Interviewer: The target is an AraC-type arabinose-binding/dimerisation domain-containing protein from Burkholderiales, with this sequence: MHIFQHAHLPTLRLEGEQCLAAADQRLGLQGFEVWLRSLAPGAHTQILQHAGELVVLAQSGSGKLLIAGGPQRFQGPCTLLIPPQAPFQIVNHGTQPLQLVWVHTRAPQPCAS

The starting minibinder is: MSKSMKAFIKSFQLYVKYGSAEIAYKEHEKWAKENGISEDIFEIIVDLAGFSIELLKDMAENN

The predicted pose of the binder on its target:
Amino acid sequence: MHIFQHAHLPTLRLEGEQCLAAADQRLGLQGFEVWLRSLAPGAHTQILQHAGELVVLAQSGSGKLLIAGGPQRFQGPCTLLIPPQAPFQIVNHGTQPLQLVWVHTRAPQPCAS
Amino acid sequence: MSKSMKAFIKSFQLYVKYGSAEIAYKEHEKWAKENGISEDIFEIIVDLAGFSIELLKDMAENN
Repeated sequence: MHIFQHAHLPTLRLEGEQCLAAADQRLGLQGFEVWLRSLAPGAHTQILQHAGELVVLAQSGSGKLLIAGGPQRFQGPCTLLIPPQAPFQIVNHGTQPLQLVWVHTRAPQPCAS
Repeated sequence: MSKSMKAFIKSFQLYVKYGSAEIAYKEHEKWAKENGISEDIFEIIVDLAGFSIELLKDMAENN
């Protein structure tokens, strides 16, 4: 597997977040990318916005999705549906790693967002 | 959402529900046929879902 850099999503600057591309269009998949993210206890993402469709699959752990309409608590296993263009943040206030799979469409390249 | 993206999400959900891709395979295969996913794409998606889940487990264990 080649490590390649997506255009920078604002997910950097926080300790305890690990990020790995599991699949993208360079690997011959049509129409979506898969990214693996692990948030250590106490970590959070930056505030993010995605132009296309974004689904976040929580395999294990618990957290809060901070999004318009108020915070929503969740516990894996579960599925988070993130509306396009909606600013959001995921927070792990728990004591276990929050294990996430991010699935997004062939929306514009991350470097243009 | 593309059919391929929906199929991956479904495979992940089934794998998590049953604890392995092998147990979830028959349920996912039925779903894929009902939703018009070609055999070639189905095999790629199932492998990717299993790989993704196993890699996440390794990431957690190697914290």

Designer: Every structure and outcome here is computed, and none is measured.

Interviewer: What does Phe8→Glu + Phe12→Pro do to the binder?

Designer: It ranks far worse, so the starting design stays the parent, the best so far on which each candidate is built. Both phenylalanines sit in helix 1, Phe8 against the target's Phe32, Val34, Val101 and Val103, and Phe12 against its Leu57, Gln59 and Val101. The candidate has no reliable predicted placement. Burying a charge and putting proline inside a helix are both plausible causes.

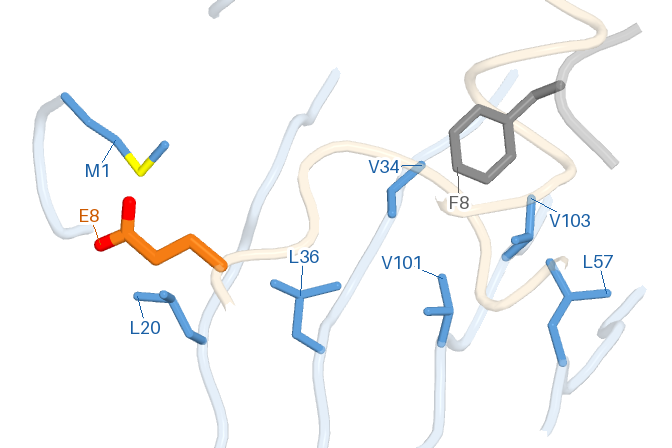
Phe8→Glu overlaid on the parent's pose, with the old side chain gray, the new one orange, and target residues including Val34, Val101 and Val103 blue. Dashes in these pictures mark polar contacts in a single prediction; the discussion ignores those that don't recur across predictions.

Interviewer: What about Ser4→Pro + Ile9→Thr + Phe12→Ser?

Designer: The predicted effect is strongly negative, and the parent stays. The binder's Ser4 originally meets target Phe32, and its Ile9 meets target Val55 and Leu57. The new arrangement is uncertain, but threonine and serine probably cover these nonpolar strands poorly, and proline may disturb the helix.

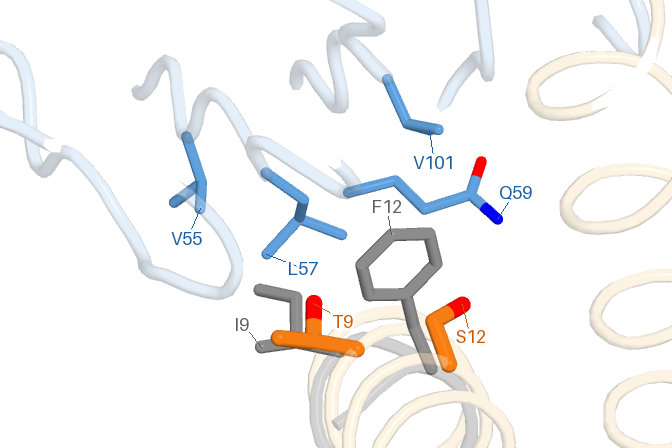
Phe12→Ser and Ile9→Thr overlaid on the parent's pose, beside target Val55, Leu57, Gln59 and Val101.

Interviewer: And Ile44→Glu alone?

Designer: It outperforms the parent in silico and replaces it. In helix 3, isoleucine only grazes target Leu29, while glutamate also brushes target His2, Leu27 and Gly28. A charged side chain may suit this lightly contacted edge better. Farther away, binder Asn63 gains a hydrogen bond to target Ser38.

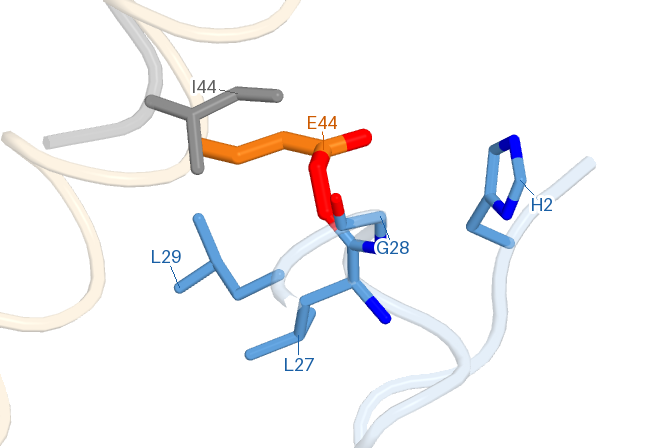
Ile44→Glu beside target His2, Leu27, Gly28 and Leu29.

Interviewer: How does Ile45→Phe + Met59→Leu + Asn63→Glu fare?

Designer: It ranks worse and is dropped. In helix 3, binder Phe45 adds contact with target Phe32, and binder Leu59 trades target Arg37 for Ser38. At the binder's tail, Glu63 rests against target Gln18 but lacks asparagine's hydrogen bonds to Gln18 and Ser38. Binder Leu48 also loses target Leu27. The missing bonds may matter, though no substitution is isolated.

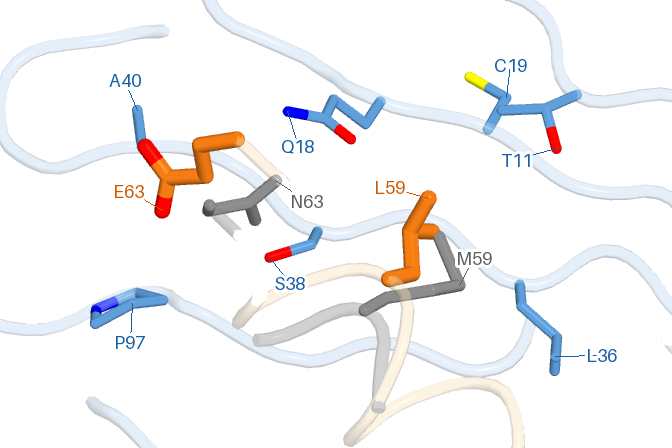
Met59→Leu and Asn63→Glu near target Gln18, Leu36 and Ser38.

Interviewer: What happens with Ala49→Val + Phe51→Asp?

Designer: The predicted effect is positive, and both helix 3 substitutions carry forward. Position 49 has no consistent target contact with either side chain. Binder Phe51 lies against target His6, whereas Asp51 only skims target Phe4, and binder Leu48 loses target Leu27. These contacts don't explain the gain.

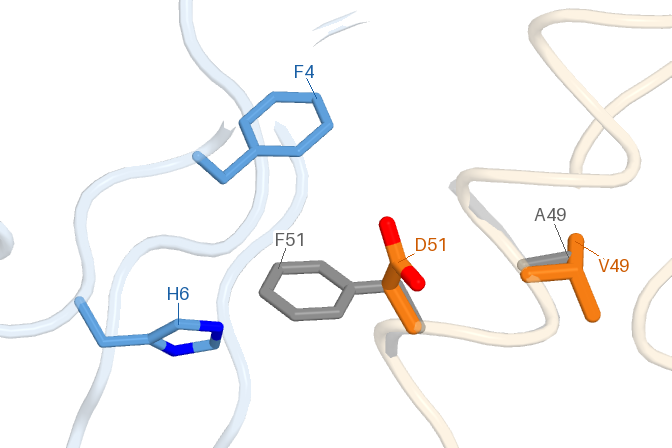
Phe51→Asp and Ala49→Val with target Phe4 and His6.

Interviewer: And Ser11→Ala + Ala21→Pro + Asp47→Trp?

Designer: The ranking is essentially unchanged, so the parent stays. These positions lie in helices 1, 2 and 3 respectively, and none steadily engages the target in the parent. Afterward, only the tryptophan reaches it, brushing Arg26, which fits the neutral result.

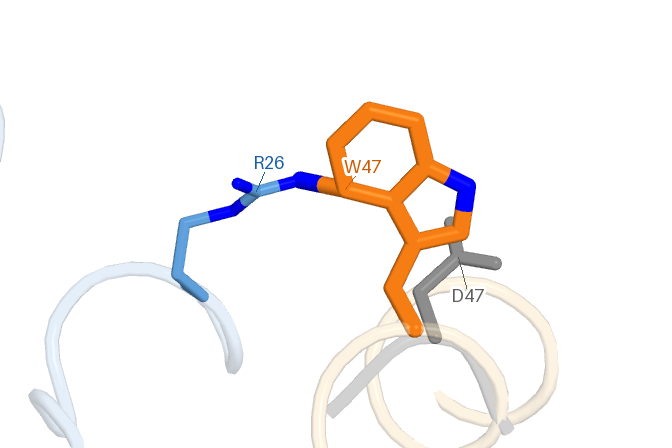
Asp47→Trp beside target Arg26.

Interviewer: What comes of Ile9→Val + Phe42→Met + Ser52→Ile?

Designer: This candidate underperforms in silico and is set aside. The shorter binder Val9 keeps target Val55 but loses Val103, and position 42 stays off the interface. In helix 3, binder Ile52 presses against target Ala22, Val34 and Leu36, which serine scarcely reaches. Although contacts appear elsewhere, the binder's Leu48, Leu55 and Leu56 lose target Ala22, Leu20 and Gln59 respectively. The added bulk may displace its neighbors.

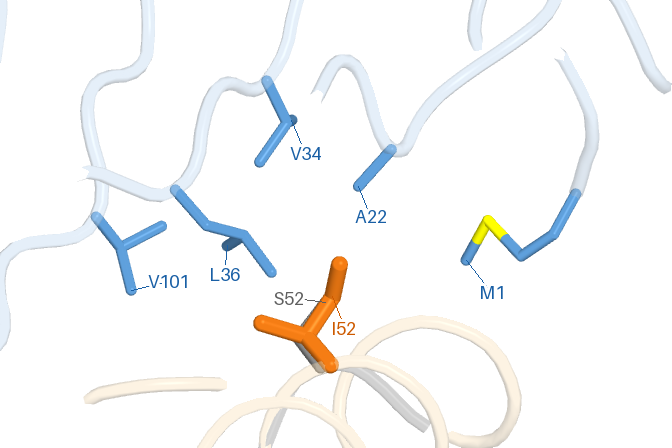
Ser52→Ile near target Ala22, Val34 and Leu36.

Interviewer: How about Phe8→Val + Ala21→Pro + Ile53→Lys?

Designer: It ranks better and becomes the parent. Binder Val8 keeps target Phe32 but gives up Val34, Val101 and Val103, while positions 21 and 53 make no lasting contact. The binder's Met5, Gln13 and Val16 gain target His104, Leu57 and Gln59 respectively, though its Phe12 and Leu56 lose Gln59 and its Leu55 loses target His6. A smaller nonpolar residue may let helix 1 settle differently, but the credit belongs to the whole set.

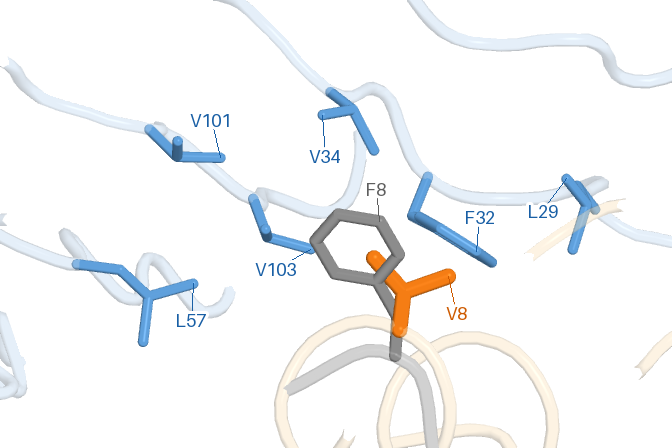
Phe8→Val among target Phe32, Val34, Val101 and Val103.

Interviewer: What does Met5→Leu + Leu56→Val + Asn63→Ser give?

Designer: A large negative predicted effect, so none is kept. In the parent, binder Met5 spans target Phe32, Val103, His104 and Thr105. Binder Leu56 sits against target Leu36 and Gln99, with a backbone hydrogen bond to the latter, and binder Asn63 hydrogen-bonds to target Gln18 and the Gly16 backbone. The candidate cannot be placed with confidence. Each replacement has less reach, which may loosen both ends of the interface.

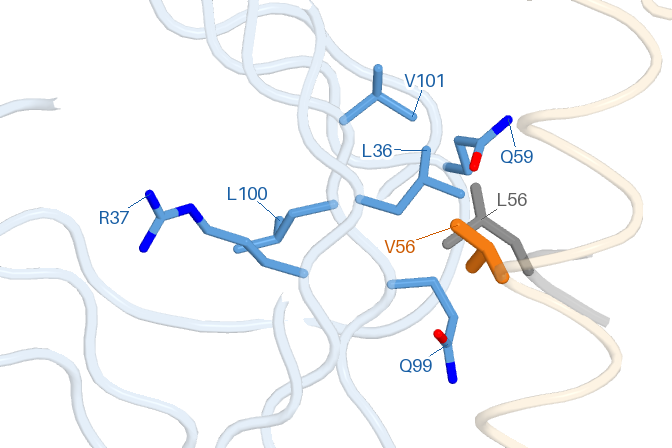
Leu56→Val near target Leu36, Gln59 and Gln99.

Interviewer: And Leu56→Asp by itself?

Designer: It ranks far worse, leaving the parent in place. Leucine's fit against target Leu36 and Gln99 gives way to an uncertain complex. This isolates position 56 as important, probably because aspartate removes nonpolar surface and puts a charge where water is scarce.

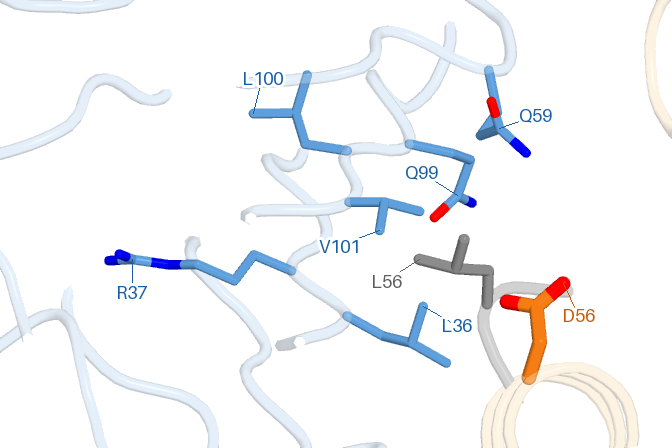
Leu56→Asp near target Leu36, Gln99 and Val101.

Interviewer: What about Ser4→His + Val16→Gln + Leu56→Ile?

Designer: It underperforms in silico and isn't kept. Binder His4 retains target Phe32 but loses serine's hydrogen bond to the target's Gly28 backbone. In helix 1, Gln16 keeps target Gln59 and Pro77 and adds a bond to the Gln59 backbone. Binder Ile56 still meets target Leu36 and Gln99, but without the backbone hydrogen bond. The losses may outweigh the new bond.

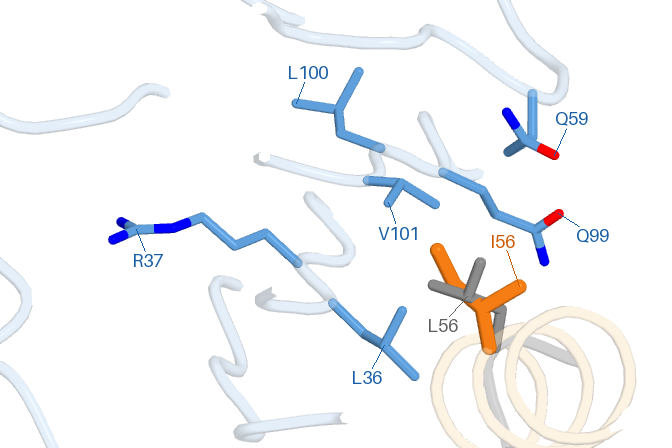
Leu56→Ile beside target Leu36 and Gln99.

Interviewer: How does Gln13→His + Leu56→Ser compare?

Designer: It ranks far below the parent, which stays. The parent's Gln13, in helix 1, leans on target Leu57 and hydrogen-bonds to target Thr79, but the candidate yields no trustworthy pose for comparison. Losing leucine's bulk at position 56 is a likely cause, given the aspartate result, although histidine may contribute.

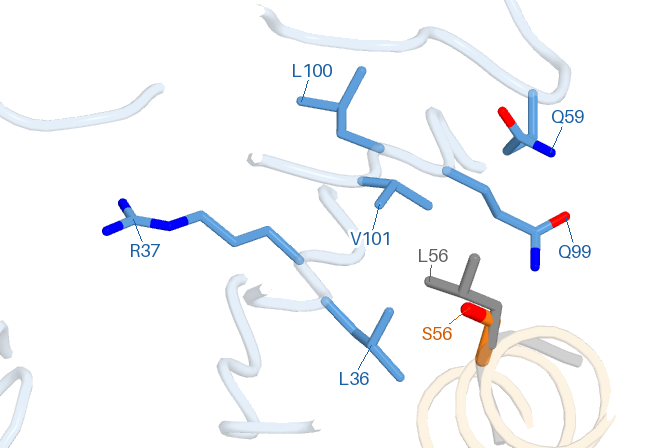
Leu56→Ser overlaid on the parent's pose, near target Leu36, Gln99 and Val101.

Interviewer: And Met5→Phe + Ile9→Tyr + Asn63→Phe?

Designer: The predicted effect is sharply negative, and all are discarded. The parent's Met5 and Ile9 fit around target Val103, and rigid rings may crowd that patch. Phenylalanine at position 63 also cannot make asparagine's side-chain hydrogen bonds. Both explanations are tentative because the binder's placement is unresolved.

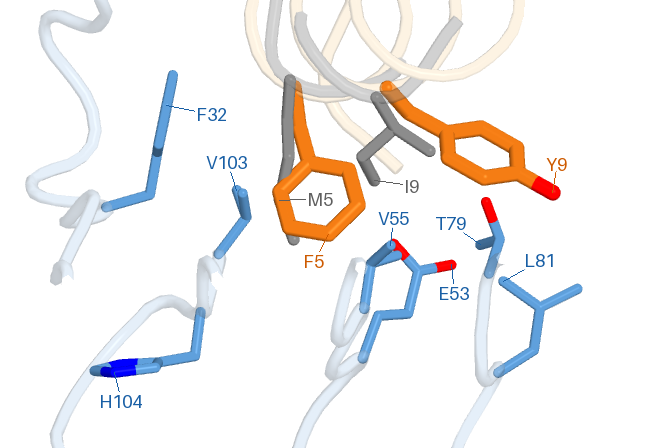
Met5→Phe and Ile9→Tyr near target Phe32, Val55, Val103 and His104.

Interviewer: What happens with Gln13→Asn + Glu44→Ala + Met59→Ser?

Designer: It underperforms heavily in silico, so the parent holds. Binder Met59 normally stretches across the target strands carrying Gln18 to Leu20 and Leu36 to Ser38, a surface serine is too small to cover. Shortening the other side chains may also cost the bond to target Thr79 and glutamate's contact with target Leu27. No dependable complex emerges, and the causes can't be separated.

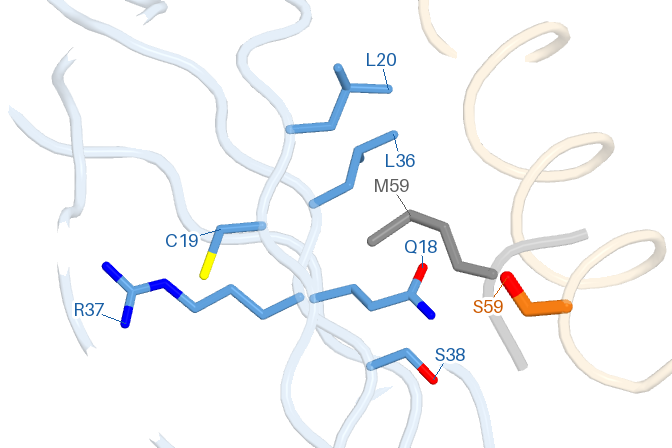
Met59→Ser overlaid on the parent's pose, with target Gln18, Cys19, Leu20, Leu36, Arg37 and Ser38.

Interviewer: How about Ile9→Val + Phe12→Leu + Ile45→Val?

Designer: It ranks far worse and is dropped. Binder Val9 retains target Val55 and Val103, but binder Leu12 only grazes the surface around target Leu57 and Val101, and binder Val45 hardly reaches target Leu29. The binder's Leu56 also loses packing against target Gln99, and its Met59 loses target Cys19 and Arg37. Despite new contacts with target Glu53, trimming these side chains together seems to loosen the fit, even though all remain nonpolar.

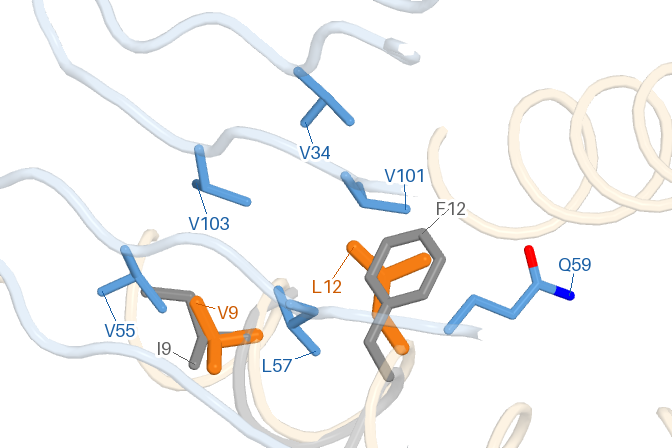
Phe12→Leu and Ile9→Val near target Val55, Leu57, Val101 and Val103.

Interviewer: What does Gln13→Lys + Val16→Ile do?

Designer: Its predicted effect is negative, and the parent remains. Binder Lys13 touches target Leu57 and Thr79 but lacks glutamine's hydrogen bond, while binder Ile16 meets target Gln59 and Pro77 just as valine does. The lost bond is a plausible cause, though extra bulk at position 16 could also matter.

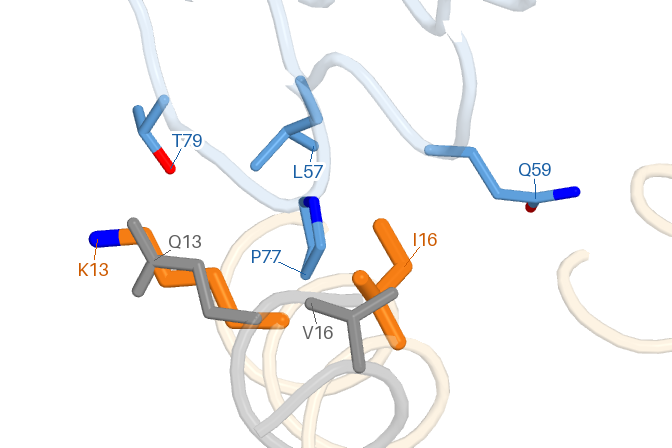
Val16→Ile and Gln13→Lys with target Leu57, Gln59, Pro77 and Thr79.

Interviewer: And Ser11→Ala + His28→Phe + Asp47→Trp?

Designer: This candidate outperforms the parent in silico, and all three are kept. Neither position 11 nor position 28, in helix 2, has a steady target contact before or after, and binder Trp47 merely brushes target Ile3, so the interface doesn't explain the gain. The earlier neutral candidate also carries Ala11 and Trp47, which suggests a role for Phe28 within the binder's fold, but the parents differ, so that remains a guess.

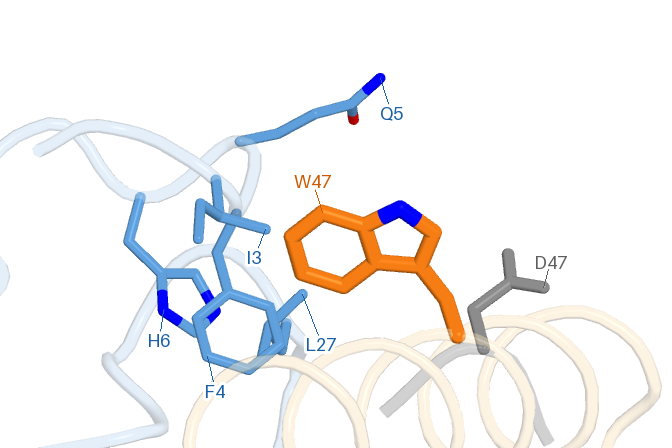
Asp47→Trp near target Ile3, Phe4 and Leu27.

Interviewer: Which design is best overall?

Designer: That last candidate, which ranks far better than the start and has a confidently predicted interface. It carries Phe8→Val + Ser11→Ala + Ala21→Pro + His28→Phe + Ile44→Glu + Asp47→Trp + Ala49→Val + Phe51→Asp + Ile53→Lys.

Its sequence is: MSKSMKAVIKAFQLYVKYGSPEIAYKEFEKWAKENGISEDIFEEIVWLVGDSKELLKDMAENN

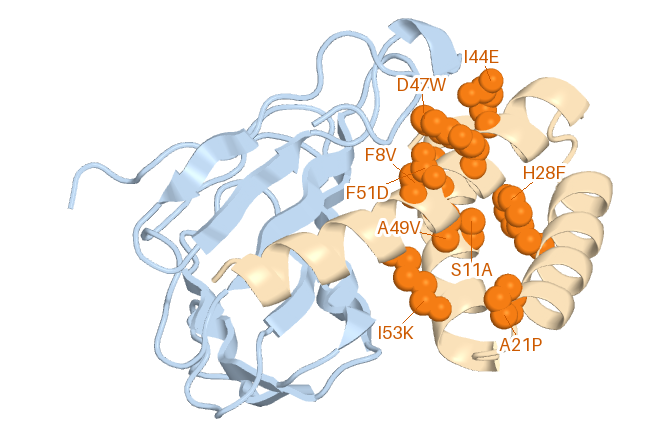
The whole final complex, with the target pale blue, the binder pale orange and side chains that differ from the start as orange spheres.

Interviewer: So what does this target want from a binder?

Designer: The predictions favor two helices laying well-sized nonpolar side chains across the target's strands. On binder helix 1, that means flexible Met5 and branched Ile9 around target Val103, and aromatic Phe12 on target Leu57 and Val101. Valine suffices at position 8, against target Phe32, and suits position 16, against target Pro77. On binder helix 3, they favor Ile45 by target Leu29, Leu56 against target Leu36 and Gln99, and a long Met59 bridging strands. Binder Leu48 and Leu55 add packing, though neither is varied.

Around that core, they favor polar binder residues: Gln13 bonding to target Thr79, Asn63 bonding to target Gln18 and Ser38, and Glu44 beside target Leu27. They disfavor charged or small polar residues in the core, prolines in helix 1, rings at positions 5 and 9, and shortening several packing residues at once. Only Ile44→Glu and Leu56→Asp are assessed alone, so the other preferences are inferred from combinations.